A tyrosine on a strand of the target, a Peptidase M15A C-terminal domain-containing protein, is the landmark of this site. Beside that strand lie a helix with hydrophobic side chains and several charged loop residues. The effects on binding described here come from computation, with no measurement behind them, and so do the structures.

Target: MAVLPLRHFSPLEFRCKCGCGAGMEKMDADLLQMLDEARDLAGIPFPLSSAYRCPKHNKAVGGVPTSAHTRGYAVDIRCVDSHSRFVMLQALLEAGFRRIELAPTWIHVDNDPDKPRDVAFYQHGGKY

Starting minibinder: MRKKFSKKIIDIIIYLLLAFSENPKGDGFEIIVDKDDNILPKSPDKDSAEKIIKALKKKYPGEKFIIVKK

Folding the sequences together gives this model.
Amino acid sequence: MAVLPLRHFSPLEFRCKCGCGAGMEKMDADLLQMLDEARDLAGIPFPLSSAYRCPKHNKAVGGVPTSAHTRGYAVDIRCVDSHSRFVMLQALLEAGFRRIELAPTWIHVDNDPDKPRDVAFYQHGGKY
Amino acid sequence: MRKKFSKKIIDIIIYLLLAFSENPKGDGFEIIVDKDDNILPKSPDKDSAEKIIKALKKKYPGEKFIIVKK
């Protein structure tokens, strides 16, 4: 079954920052659909500060070996002001994310099946 | 495909995250939502958890909130 095209994101936005070329094809289809729906609900840009991380890049940036980013289950969205935080948090939760973290300059969401669900966090991105 | 949080639970999560993000002093916190939609705030600081529950009871009277101990 073909994955529906994303309305608000290009494949380039999900590429690993290391330049290896891996990206959107590594991303979980359900995560992509929820992210696209959340962007539509929010009506403001979702600049991705992180999406897929290959294992080598994940290690280089200090990520844990079990990071949801290495399995294509996570994105970090740049977000620094209170208005954008409210709008993005609301849209992401309404779209169905059940694991969300508010960090000082980003919002992390994931649907990693190996991580506890029904949790929201403040601080220490990547801790949960 | 997946069960979504209710609108009330979403509002509570946003309220708590934003209330603490504007002037954070502690080591962070987590909010757990159990299978019955109870909100269980967890913090290393017991007094902060109790203050969170008091504020929630005032803002959302009649809702169940459970203090998570240690």

Residues numbered above 70 are the target's, and the rest are the binder's unless marked otherwise. The binder's first helix lies against L89 and L93, its first strand pairs with D118 to Y122, and its N-terminal loop reaches R98. Each design is compared with the parent sequence, the best so far.

## Design 1

Problem: What happens with L18Y in the first helix and F5H, P24R and D27E in loops?

Solution: Predicted binding is sharply reduced. F5 lay against L93, R98 and D118, and L18 against R85, F86 and L89. Making both more polar may be costly, but the model finds no reliable placement to examine.

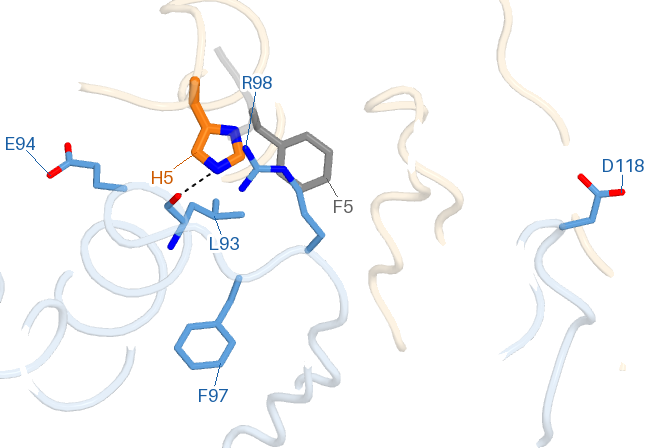
F5H near target L93, R98 and D118, with the old side chain gray, the new one orange and target residues blue. The close-ups each come from a single predicted structure, whose polar contacts are dashed; the discussion ignores those that don't recur across predictions.

## Design 2

Problem: Does V33L, in the first strand, help or hurt?

Solution: It is expected to hurt. L33 keeps the backbone hydrogen bond to D118 and adds side-chain contact. However, K3 now sits close to R98, and repulsion between their positive charges may outweigh that gain.

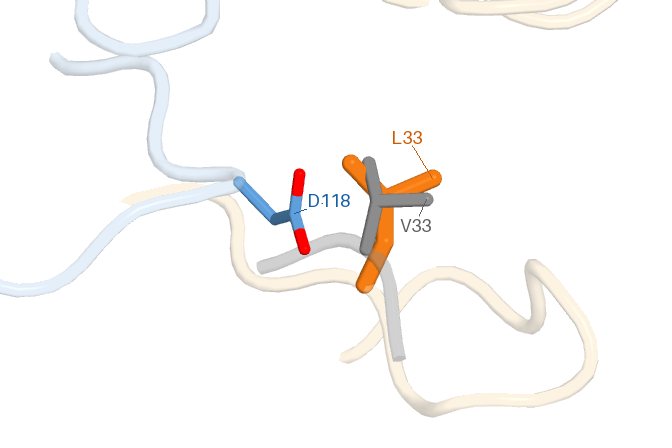
V33L beside target D118.

## Design 3

Problem: What do the loop edits R2N and D27K do together?

Solution: Predicted binding is essentially unchanged. Position 2 gives up packing on target M34 and only brushes R98, while position 27 stays peripheral.

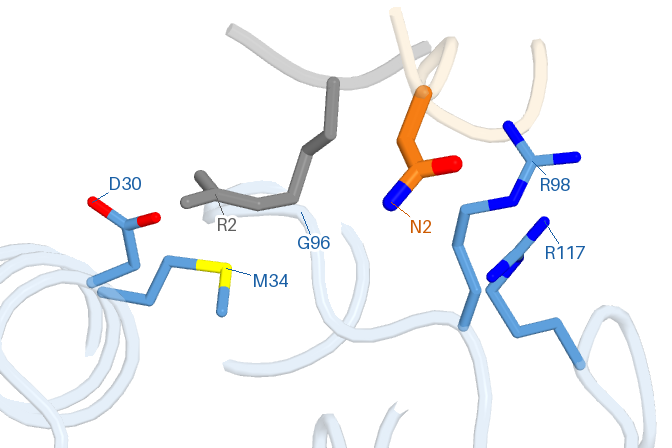
R2N near target M34, G96, R98 and R117.

## Design 4

Problem: How does the first strand respond to F29S?

Solution: The modelled interface improves, and F29S joins the parent sequence. Serine loses the ring's packing on Y122 but keeps the backbone hydrogen bond. I14 gains L93, L17 gains A120 and D27 gains Q123, although L18 leaves F86. Removing bulk may let the binder settle more snugly.

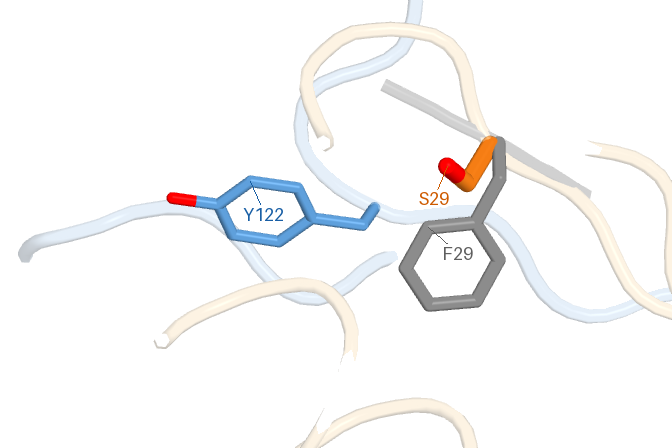
F29S beside target Y122.

## Design 5

Problem: What if the N-terminal loop takes both R2N and F5Y?

Solution: The model sees little difference. N2 hydrogen-bonds to R117 and the G96 backbone, and Y5 to D118. Perhaps losses offset these gains, since position 5 leaves L93 and K4 loses its salt bridge with target E37.

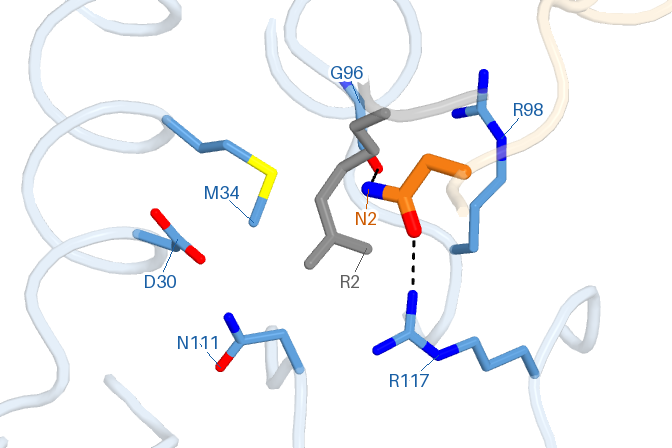
R2N near target G96, R98 and R117.

## Design 6

Problem: Does the loop edit G26A matter?

Solution: The predicted effect is neutral. Glycine and alanine both merely graze Y122, so the added methyl group has little to act on.

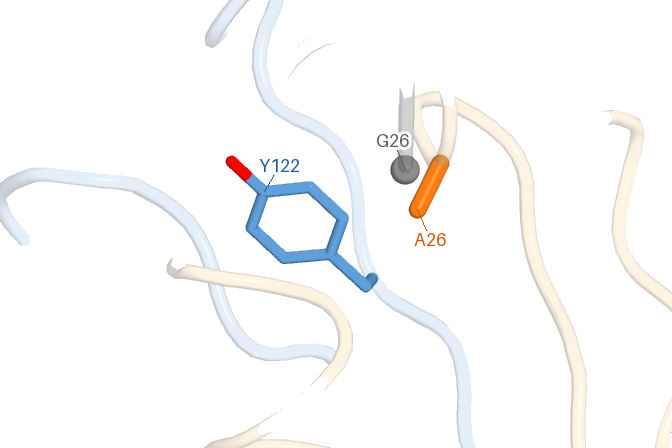
G26A near target Y122.

## Design 7

Problem: What follows from L17V in the first helix and I31S in the first strand?

Solution: This design is far less likely to bind, by the model, and has no dependable bound structure. L17 nestled among L89, L102, A120, F121 and Y122, and I31 also covered A120. Shrinking both probably hollows out the hydrophobic centre.

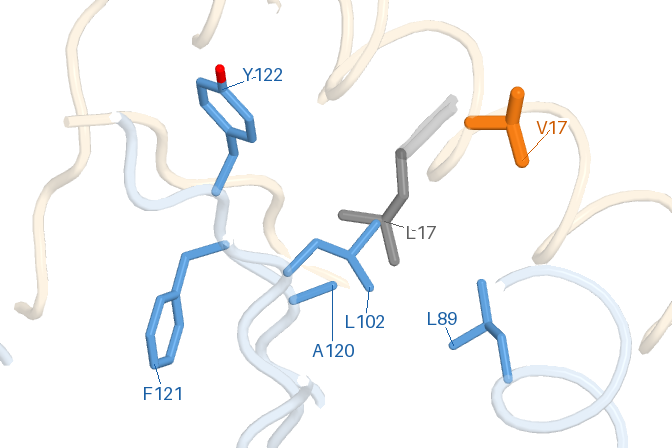
L17V among target L89, L102, A120, F121 and Y122.

## Design 8

Problem: How does L18Y fare when paired with D27N?

Solution: The modelled interface deteriorates badly. Y18 touches F86 in place of R85 and L89, and position 27 lets go of Q123. Both designs with L18Y do poorly, suggesting that tyrosine fits badly here, though neither tests it alone.

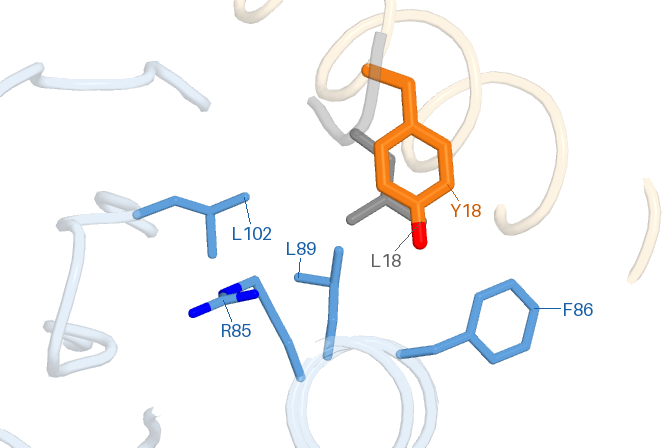
L18Y near target R85, F86 and L89.

## Design 9

Problem: What comes of combining F5Y, S21A, D27K and I32R?

Solution: Predicted binding is improved, and all four edits enter the parent sequence. The Y5 hydroxyl offers D118 a hydrogen bond that phenylalanine cannot. R32 now rests on V119 and I10 gains Q90, while A21 and K27 retain Y122 and Q123 respectively. K4 again loses its salt bridge. No single edit can take the credit.

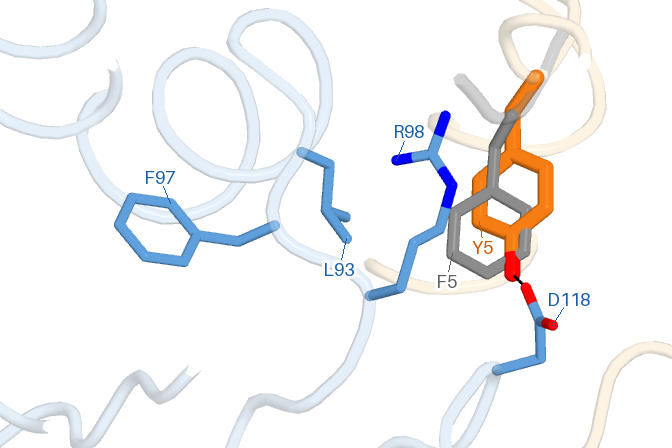
F5Y near target L93, R98 and D118.

## Design 10

Problem: What do S29P and E30D do to the first strand?

Solution: The predicted effect is strongly negative. Proline lacks an amide hydrogen, and the backbone bond from position 29 to Y122 disappears, along with those from G28 to Y122 and Q123. The shorter D30 keeps F121 but misses V119. Broken strand pairing is the likely cause.

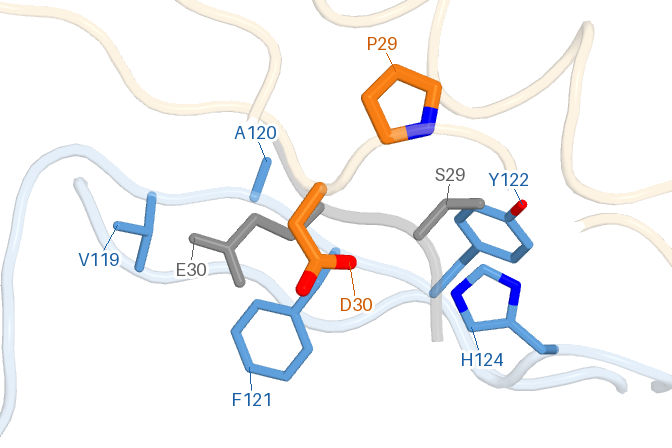
S29P and E30D along target V119 to Y122.

## Design 11

Problem: Where do Y5H and the helix edits D11N, L17M and F20L lead?

Solution: Predicted binding falls steeply, leaving no trustworthy pose. Y5 bonded to D118, L17 filled the hollow by L89 and L102, and F20 leaned on Y122, whereas D11 hardly met the target. Disturbing any of the first three could be responsible.

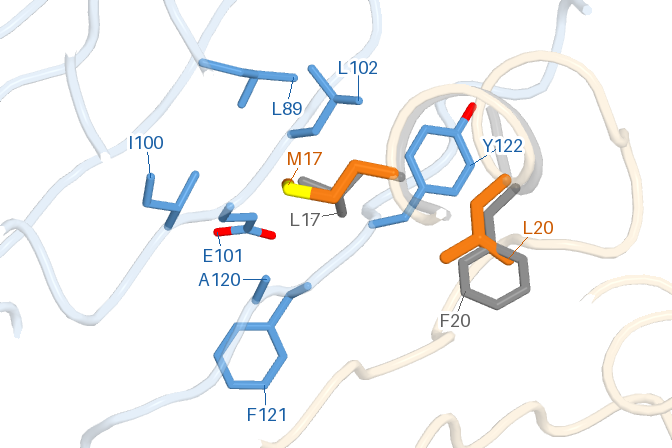
L17M and F20L near target L89, L102 and Y122.

## Design 12

Problem: What about L17F, F20L and A21M in the helix, with R32P in the strand?

Solution: They are expected to hurt greatly, and the model cannot place the binder with confidence. Larger residues at 17 and 21 may crowd the space around L102 and Y122. Proline may also distort the strand where R32 met V119.

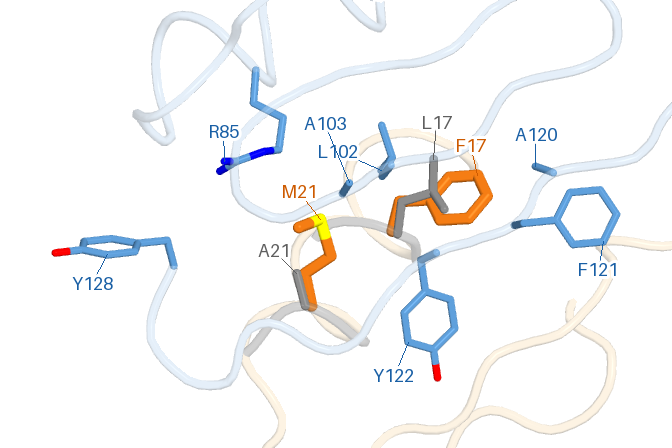
L17F and A21M near target R85, L102 and Y122.

## Design 13

Problem: What is the effect of K4A in the loop with G28D in the strand?

Solution: Binding becomes much less likely in the model, with no convincing complex. K4 only skimmed E94 and R98, but G28 made backbone bonds to Y122 and Q123. That makes G28D the stronger suspect, since glycine permits backbone shapes that other residues resist.

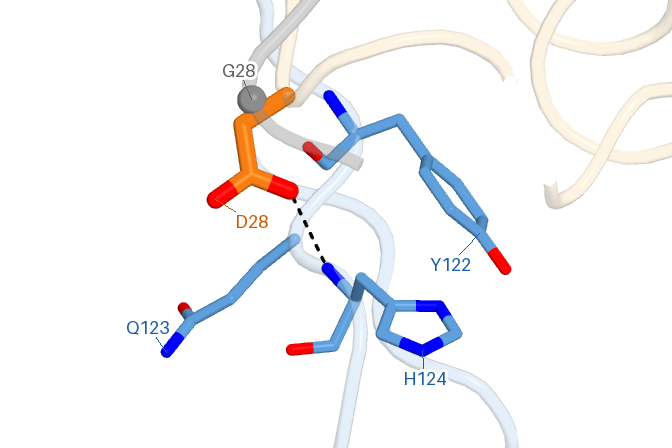
G28D beside target Y122, Q123 and H124.

## Design 14

Problem: How does R2N do alongside another loop edit, G26M?

Solution: The predicted effect is positive, and the parent sequence takes both edits. Position 2 trades a salt bridge with D118 for packing on R98 and hydrogen bonds to R117 and the G96 backbone. M26 scarcely reaches Y122. A neutral amide plausibly suits these arginines, but R2N came in two neutral designs earlier, so any benefit may depend on context.

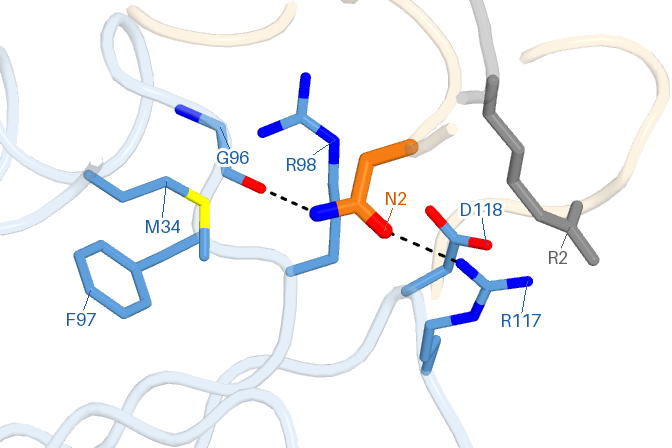
R2N among target G96, R98, R117 and D118.

## Design 15

Problem: Does I39V, in the second strand, make a difference?

Solution: Predicted binding stays about level. Neither side chain makes lasting contact with the target, and the binder seems to tolerate the smaller one.

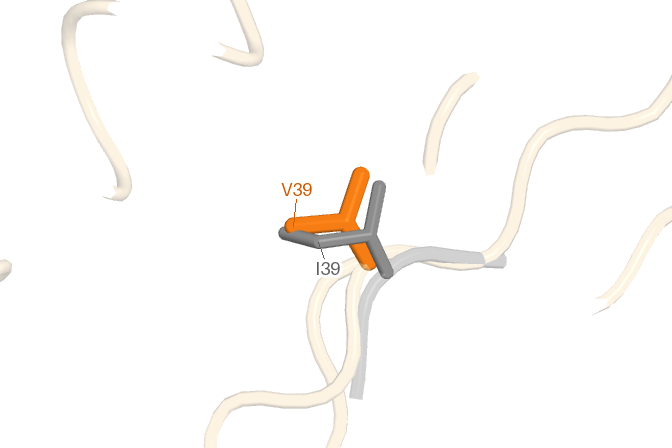
I39V, with no target residue close enough to draw.

## Design 16

Problem: What results from K3R in the N-terminal loop and K59L in the second helix?

Solution: The pair is expected to help, and both edits pass into the parent sequence. R3 keeps the backbone bond to R98 and adds a salt bridge with D118, the charge that R2 used to pair with. Y5 gains packing on D118, and L17 on F121. Position 59 lies away from the target, so K3R is the likelier contributor, though it is not tested alone.

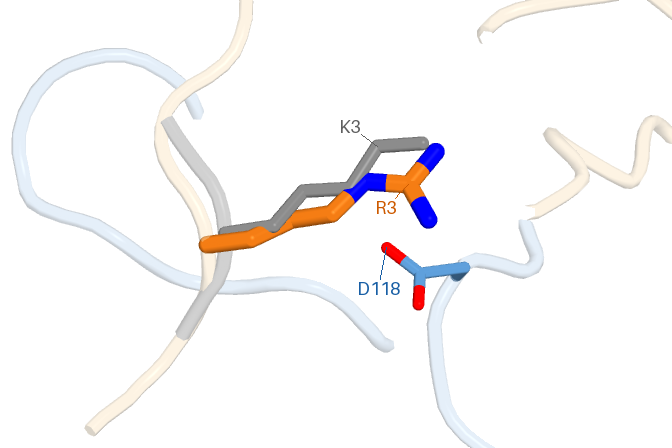
K3R beside target D118.

## Design 17

Problem: What happens with two new leucines, A21L in the helix and E30L in the strand?

Solution: Predicted binding is heavily reduced, and no credible pose emerges. A21 sat against Y122, and E30 against F121. As with A21M, a large residue may not fit where serine and alanine do, although E30L could share the blame.

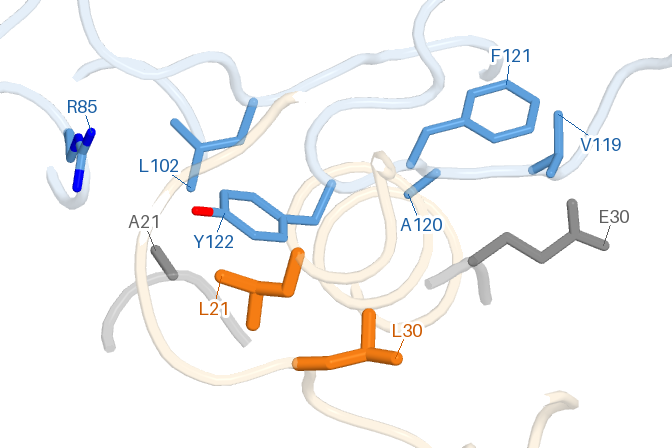
A21L and E30L laid onto the parent sequence's pose, near target R85, F121 and Y122.

## Design 18

Problem: How does the first helix take K7L and I10Y?

Solution: The modelled interface deteriorates. Y10 keeps L93 and hydrogen-bonds to R98, but abandons Q90 and E94. L7 has no stable contact, and L17 loses F121. The new bond apparently does not repay the lost packing.

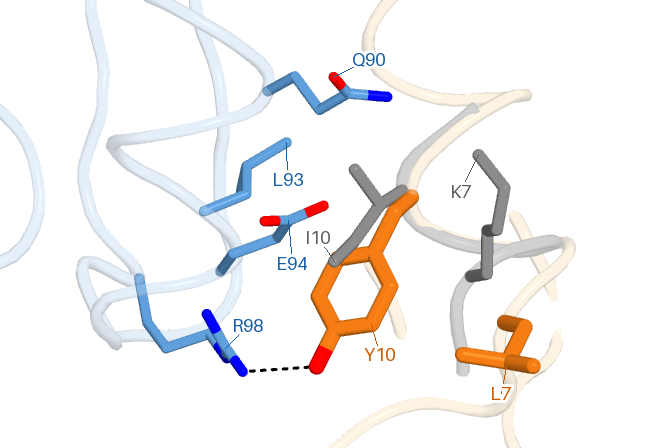
K7L and I10Y near target Q90, L93, E94 and R98.

## Design 19

Problem: What do I10G and I13L do in that same helix?

Solution: The design is less likely to bind, by the model. L13 still meets L93, but G10 loses nearly all of isoleucine's contacts, and glycine tends to weaken helices. Y5 and I14 gain L93, while L17 loses F121 and I31 loses its packing on A120, suggesting a shifted fit.

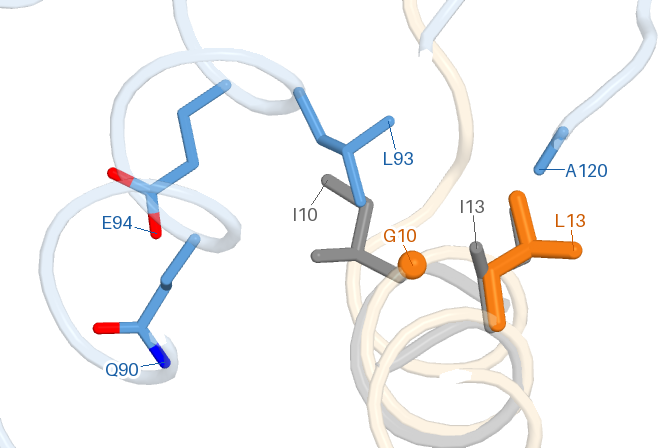
I10G and I13L near target Q90, L93, E94 and A120.

## What the target wants

Design 16 is the best overall, with a confidently modelled interface and predicted binding far better than the start. It carries R2N, K3R, F5Y, S21A, G26M, D27K, F29S, I32R and K59L.

Final sequence: MNRKYSKKIIDIIIYLLLAFAENPKMKGSEIRVDKDDNILPKSPDKDSAEKIIKALKKLYPGEKFIIVKK

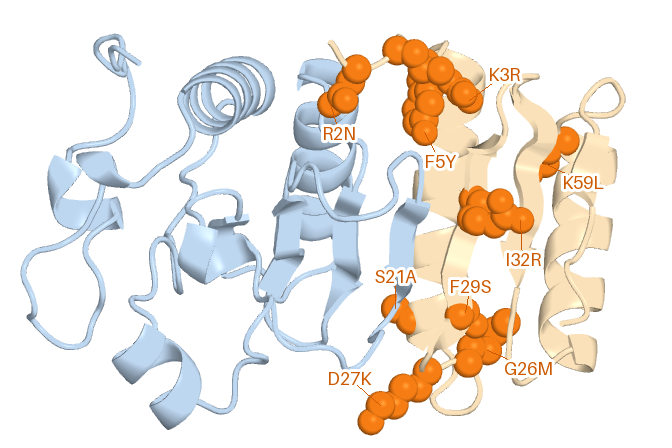
The final complex, with the target pale blue, the binder pale orange and side chains that differ from the start as orange spheres.

The predictions favor an aliphatic helix face, with I10, I13, I14, L17 and L18 covering the target from F86 to L93 and L17 reaching L102 and A120. Against Y122 they favor aromatic F20 and a small residue at 21.

They also favor a strand paired through the backbone at 28, 29, 31 and 33, with glycine at 28, a small serine at 29, isoleucine over A120 and valine at 33. In the N-terminal loop, the preferred set is polar: N2 bonding to G96 and R117, with R3 and Y5 engaging D118.

The predictions argue against proline in the paired strand, bulk at 21, tyrosine at 18, and replacing I10, L17 or G28. Those cautions rest on combined edits, so they are less certain than the isolated preferences for serine over phenylalanine at 29 and valine over leucine at 33.